Designing a nanobody against ACR

The site on ACR asks a binder to satisfy several kinds of chemistry at once. Exposed leucine, phenylalanine and proline side chains offer greasy surface to cover, while a short strand presents backbone groups that need hydrogen-bond partners. Arginines flank the site, and a histidine sits near its middle. Water stripped from any of these polar groups has to be paid for with a well-placed partner.

The target sequence: MRTWRDGDGTLTVDTKSEAEPGARAREVPLRIAASYRARTKGLLGRDGIEGAMMLTPCGSVHTFRMRFPIDVAYLDRKFRVLAVTTMKPGRLGLPRLRARHVVEAEAGAMERWGVRPGVRLELKAASATAP

The starting binder, a 116-residue nanobody: EVQLVESGGGLVQAGGSLRLFCAASGFTISDYNIAWLRQAPGKRREWVALILTDGTAYYADSVKDRFTISRDNAKNTVSLQMNSLKPEDTAIYFCARFPGFAGDLWGQGTQVTVSS

Predicted structure:
Amino acid sequence: MRTWRDGDGTLTVDTKSEAEPGARAREVPLRIAASYRARTKGLLGRDGIEGAMMLTPCGSVHTFRMRFPIDVAYLDRKFRVLAVTTMKPGRLGLPRLRARHVVEAEAGAMERWGVRPGVRLELKAASATAP
Amino acid sequence: EVQLVESGGGLVQAGGSLRLFCAASGFTISDYNIAWLRQAPGKRREWVALILTDGTAYYADSVKDRFTISRDNAKNTVSLQMNSLKPEDTAIYFCARFPGFAGDLWGQGTQVTVSS
């Protein structure tokens, strides 16, 4: 069984149908929160987020005690986007049975990155054992 | 095996009360934030209540002042006391485990039916 570990990584957005000649894939700094401690800490006490944070395993998120709104992308086991929502503080998201991972980012960032339902993300940990 | 199991559902008349229980197996419930959600027939799931590990509770506006979420750490359970029930409270009620902000486990639910 392969499991994710806490750490840094890179998120790459695959926007095949939007590619132009010479277009580069967008890379975003990623933090991975997989342990109980990291998922418990999350974005608590923060006033914002740079890049993206993956919570795994995760099928829903809440934003109680957060200080800022976030974009939330729900991913299946193959990192395909199931849904993207923007959550204000003080919300509890709906559980999604197919979701295995959640990626959080600054509100508005998912649109700017082209992250929408059906898009596949590549998430690579800096020191992870390959799947 | 880690599980959450809901119980206490049933049929109750409008204006009545019911208490639901969320029991944890395979982990210590007091280490996790716990939420209640519900889904009425033909409707989307909606959140109901959340209790943090420090005991702080939050409620959806539609149930505030009628429902109370609480912990019984000795029994490894979280409960939802539902008073002044209305027909629109009819739903399957689910509990969910949140290590911090990340929901990673939920039960199969218990049916609550509120008759006129």

Residues are numbered sequentially along each chain, without an antibody numbering scheme. All structures and binding effects here come from computation, and none has been measured.

In the starting model, the binder's CDR3 loop pairs with the target backbone at Gly59, Ser60 and His62. CDR1 meets the target's Tyr36, CDR2 surrounds its Phe64 and Arg65, and framework residues help cover its Leu92 and Pro95. Each variant is compared with the parent sequence, meaning the best design up to that point.

1. It is N33H with F98S that comes first, and predicted binding worsens. In the parent, Asn33 of CDR1 hydrogen-bonds to the target's His62, while Phe98 of CDR3 lies against the target's Ser60, Val61, His62 and Leu92. The variant has no reliable docked structure, so its contacts are unknown. Serine would leave the ring's space empty, and histidine might not reproduce the asparagine's hydrogen bond. Either could be responsible.

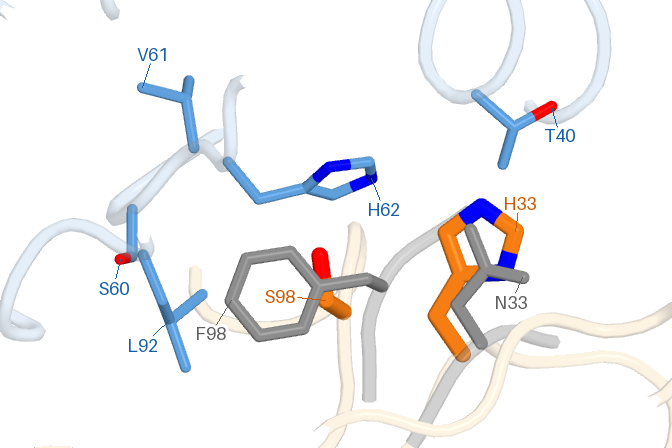
F98S and N33H near the target's Ser60, Val61, His62 and Leu92, with old side chains gray, new ones orange and target residues blue. Here and below, any dashes link polar atoms that lie close in one sampled model; the text counts only contacts that most of the models share.

2. The Y58R, F101Y variant looks like a large step backward in predicted binding. Tyr58 of CDR2 rests on the target's Phe64 and hydrogen-bonds to its Arg65. Phe101 of CDR3 sits among the target's Gly42, Leu44, His62 and Met66. No dependable binding arrangement emerges for the variant. An arginine at 58 would put positive charge beside Arg65, a plausible liability, but this pair cannot separate the two substitutions.

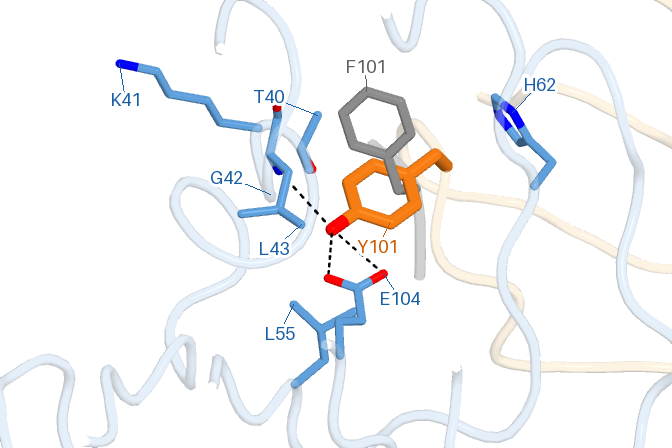
F101Y with the target's Gly42, Leu43, Leu55, His62 and Glu104.

3. With Y32D and A35R, the binder is predicted to underperform the parent sequence badly. The parent's Tyr32 and Ala35, both in CDR1, touch the target's Tyr36 and Leu92 respectively, and the variant cannot be placed with confidence. Both substitutions bring charge to a largely nonpolar contact, and arginine also needs far more room than alanine, so either may be costly.

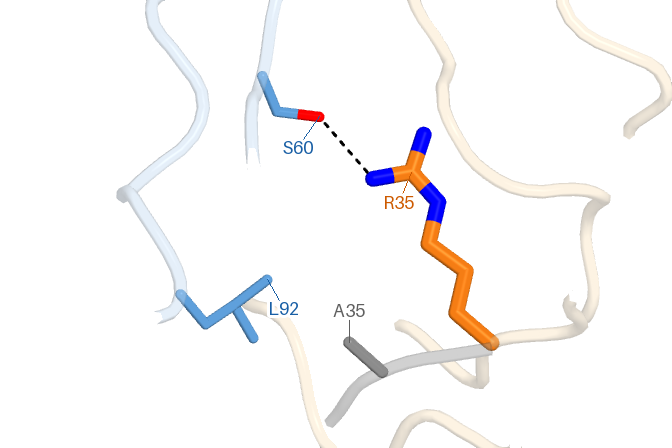
A35R beside the target's Ser60 and Leu92.

4. The binder is changed by F98R alone, and what follows is a severe impairment of predicted binding. The modelled complex is too uncertain to show new contacts. Phe98 covers the target's Val61 and Leu92, and a flexible, charged chain is probably a poor replacement for a flat ring there, since burying a guanidinium without an acidic partner is expensive.

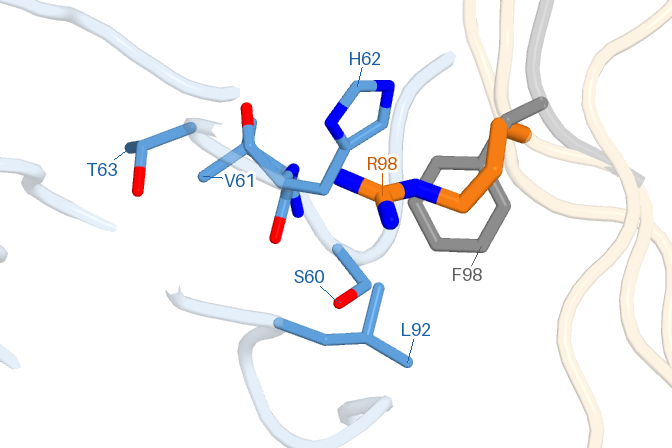
F98R, laid onto the parent's pose, with the target's Ser60, Val61, His62, Thr63 and Leu92.

5. For P99A with F101Y, both in CDR3, predicted binding improves. Ala99 keeps the proline's contact with the target's Tyr36 and adds one with its Arg39. Tyr101 retains the backbone pairing with the target's His62 and now hydrogen-bonds to the target's Leu43 backbone and Glu104. Its packing shifts from Leu44 toward Leu43 and Leu55, while the binder's Ala102 loses touch with the target's Cys58.

A hydroxyl that finds partners within a greasy pocket is an attractive explanation, although removing the proline may also relax the loop. Since Tyr101 is accommodated here, Y58R becomes the likelier culprit in variant 2. Both substitutions enter the parent sequence.

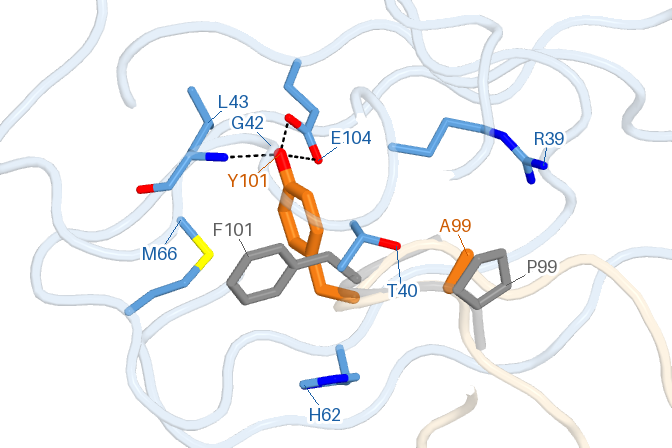
F101Y and P99A with the target's Arg39, Gly42, Leu43, His62, Met66 and Glu104.

6. The Y58F, G100I variant looks like a major setback in predicted binding. In the current parent, Tyr58 lies on the target's Phe64, and the backbone of Gly100 in CDR3 hydrogen-bonds to the target's His62. The variant yields no trustworthy complex. Phenylalanine preserves the ring at 58, whereas isoleucine adds a branched side chain where there was none, so G100I is the more suspect, though it is not isolated.

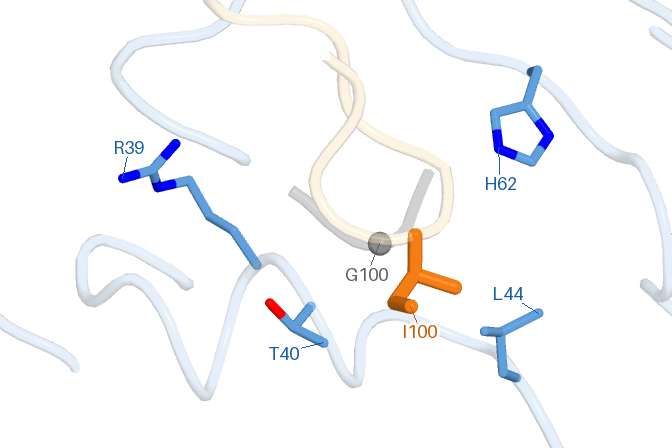
G100I near the target's Arg39, Thr40, Leu44 and His62.

7. Carrying G103Q, the binder is predicted to outperform the parent sequence. Gly103 of CDR3 pairs through its backbone with the target's Gly59 and Ser60. Gln103 keeps that pairing, adds side-chain hydrogen bonds to the backbone of the same residues, and lies against Ser60. Elsewhere, the binder's Arg45, Tyr101 and Ala102 pick up the target's Pro95, Leu44 and Cys58 respectively, while Phe98 gives up Ser60. An amide can both donate and accept hydrogen bonds, which probably suits this exposed strand edge. G103Q is carried forward.

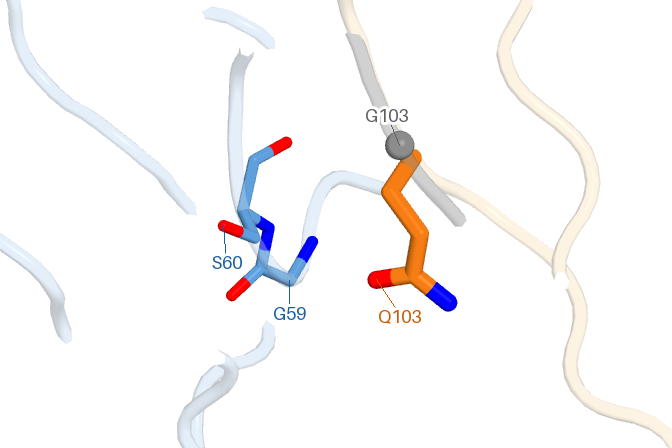
G103Q beside the target's Gly59 and Ser60.

8. The binder is changed by D104E, and the predicted result is a severe impairment. Asp104 of CDR3 forms a salt bridge with the target's Arg39 and touches its Pro57. The binder's new glutamate keeps the salt bridge but loses the proline contact. That difference hardly explains so large an effect. The extra methylene may strain the local geometry, and keeping the charge is evidently not enough.

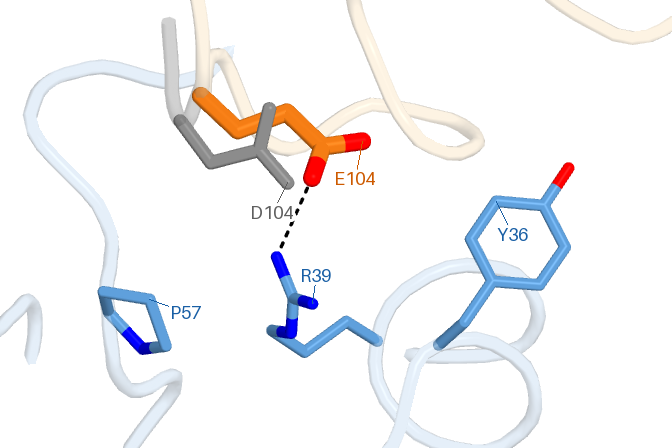
The binder's D104E with the target's Tyr36, Arg39 and Pro57.

9. When D54W is combined with Q103S, predicted binding worsens sharply. Asp54 of CDR2 makes a salt bridge to the target's Arg65, and Gln103 bonds to the target's Gly59 and Ser60. No convincing complex is obtained. Tryptophan cannot supply the negative charge, and serine is probably too short to do the glutamine's job. The starting design docks with only glycine at 103, so suspicion leans toward D54W.

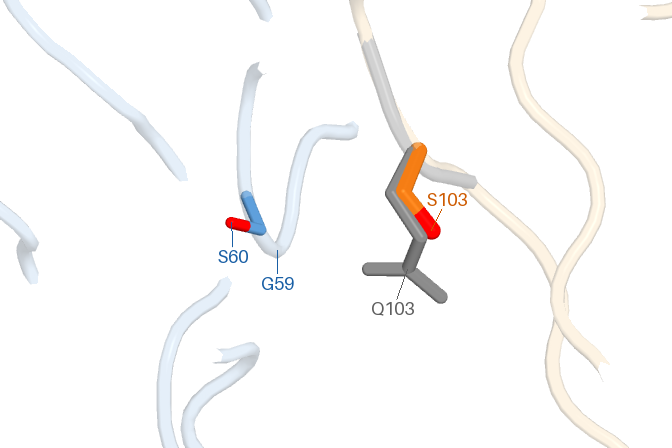
Q103S beside the target's Gly59 and Ser60.

10. G100T, on its own, looks like a large step backward in predicted binding, and the variant's placement on the target is unresolved. Gly100 bonds to the target's His62 through its backbone, which threonine also has. The trouble is therefore probably the added side chain, which may crowd the target or forbid a loop conformation open to glycine. This also fits variant 6.

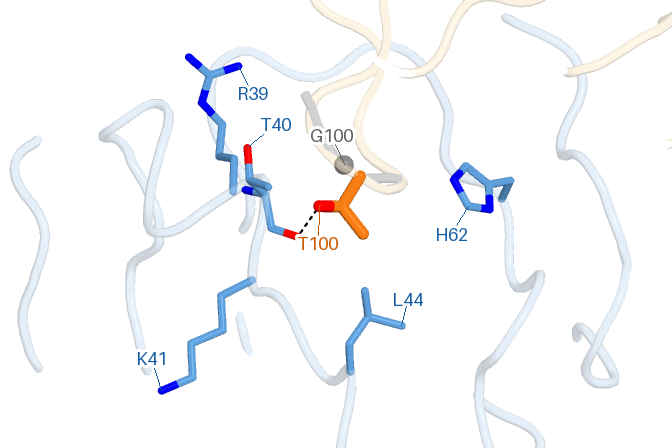
G100T near the target's Arg39, Thr40, Lys41, Leu44 and His62.

11. With Y32N and A99F, the binder is predicted to fall far short of the parent sequence. Tyr32 leans on the target's Tyr36, whereas Asn32 makes no lasting contact. Phe99 still touches Tyr36 but loses the alanine's contact with the target's Arg39, and the binder's Ala102 slips off the target's Cys58. Losing a ring at 32 and forcing one in at 99 could each loosen this side of the interface.

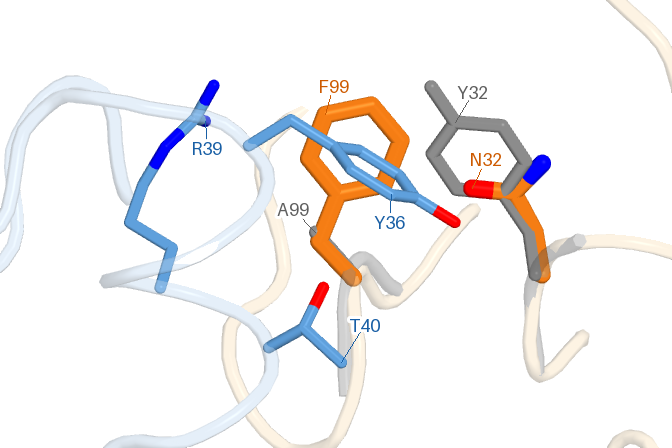
A99F and Y32N with the target's Tyr36, Arg39 and Thr40.

12. The binder is changed by T56A and Q103G, and what follows is impaired predicted binding. Thr56 of CDR2 hydrogen-bonds to the target's Arg65, which Ala56 only grazes. Gly103 keeps the backbone pairing with the target's Gly59 and Ser60 but lacks the glutamine's extra bonds. The binder's Phe98 regains the target's Ser60, and its Arg45 leaves the target's Pro95. Undoing the gain of variant 7 could account for the decline, so the cost of T56A is uncertain.

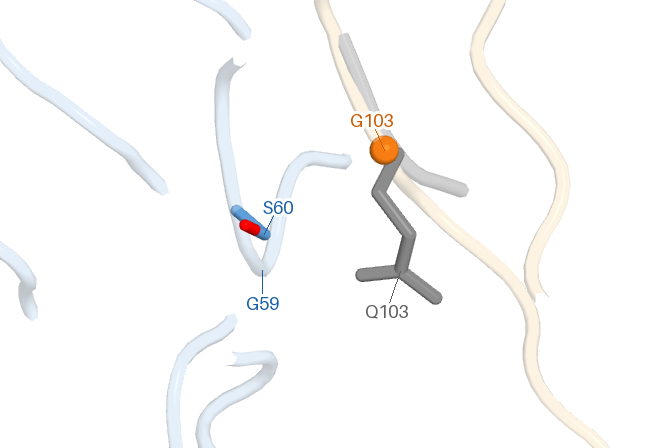
Q103G beside the target's Gly59 and Ser60.

13. For Y101R, predicted binding holds about level. Arg101 keeps the backbone pairing with the target's His62 and still lies against its Leu44 and Met66. It gives up the tyrosine's bond to the Leu43 backbone and its packing with Gly42, Leu55 and Val61. In exchange, it forms a salt bridge with the target's Glu104 and a further bond to the His62 backbone, while the binder's Ala102 gains the target's Arg39 and Leu55. The trade appears even, probably because this arginine has an acid to pair with. Tyr101 stays.

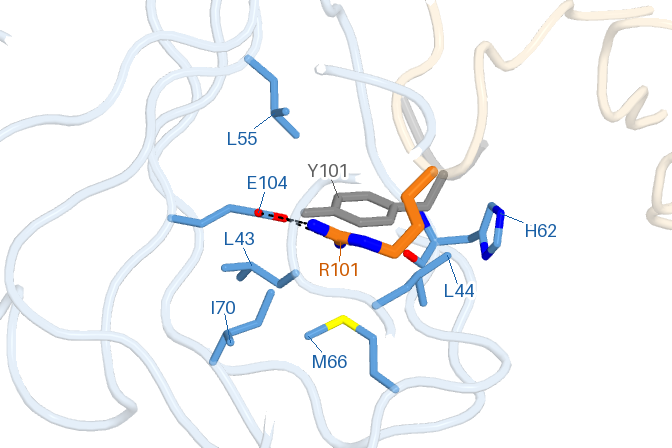
Y101R with the target's Leu43, Leu44, Leu55, His62, Met66 and Glu104.

14. The D54Q, G100F variant looks much weaker than the parent in the prediction, and it has no well-defined bound position. Glutamine removes the charge that pairs Asp54 with the target's Arg65, and phenylalanine puts a large ring at Gly100, whose backbone bonds to the target's His62. Given variant 10, the change at 100 may be sufficient, leaving the separate importance of Asp54 unsettled.

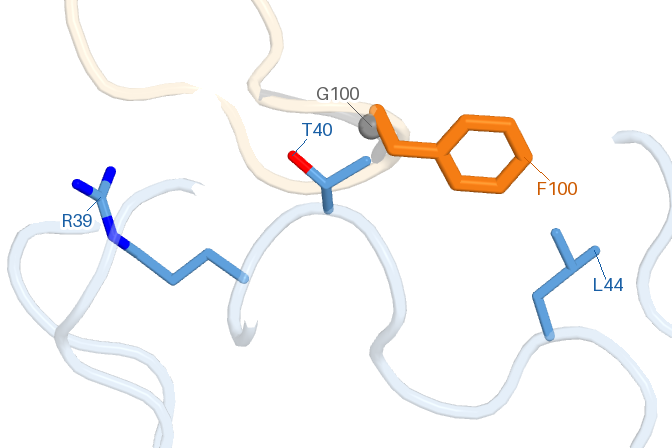
G100F near the target's Arg39, Thr40 and Leu44.

15. With Y32W and F98Y, the binder is predicted to outperform the parent sequence. Trp32 rests on the target's Tyr36, as Tyr32 does. Tyr98 keeps the contacts with the target's Val61 and His62 and recovers one with Leu92, which Phe98 has lost since the starting design. Slightly larger aromatic side chains may fill these surfaces better, but the contacts change little and neither substitution can be credited alone. Both are kept.

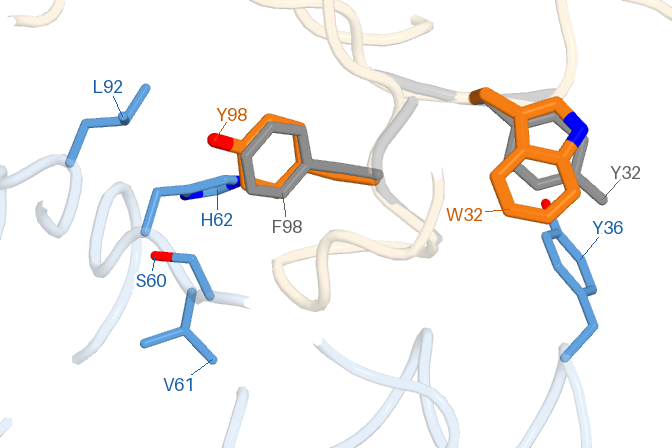
F98Y and Y32W with the target's Tyr36, Ser60, Val61, His62 and Leu92.

Variant 15 is the best design overall, differing from the start by Y32W, F98Y, P99A, F101Y and G103Q. Its predicted binding is far better than the starting design's, and its interface is modelled with confidence.

The final sequence: EVQLVESGGGLVQAGGSLRLFCAASGFTISDWNIAWLRQAPGKRREWVALILTDGTAYYADSVKDRFTISRDNAKNTVSLQMNSLKPEDTAIYFCARYAGYAQDLWGQGTQVTVSS

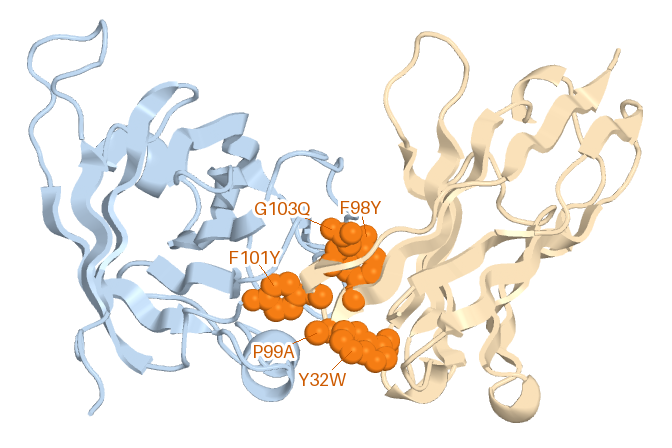
The final complex, with the target pale blue, the binder pale orange and the side chains that differ from the start as orange spheres.

The predictions favor a binder whose CDR3 pairs with the target backbone at Gly59, Ser60 and His62. Within that loop, they favor an aromatic ring at 98, a compact residue at 99, glycine at 100 and glutamine at 103. Position 101 suits a large side chain that can also bond to the target's Glu104, with tyrosine and arginine about equal. The binder's position 104 prefers aspartate to glutamate opposite the target's Arg39.

Outside CDR3, the favored designs keep a ring at 32 against the target's Tyr36, and Asp54, Thr56 and Tyr58 around the target's Phe64 and Arg65, though these were only changed in pairs. Framework residues Leu37, Arg45, Trp47 and Trp106, which were not varied, cover the target's Phe64, Leu92 and Pro95. The predictions argue against adding a side chain at 100, lengthening the acid at 104, and placing charge on nonpolar surface where it has no partner.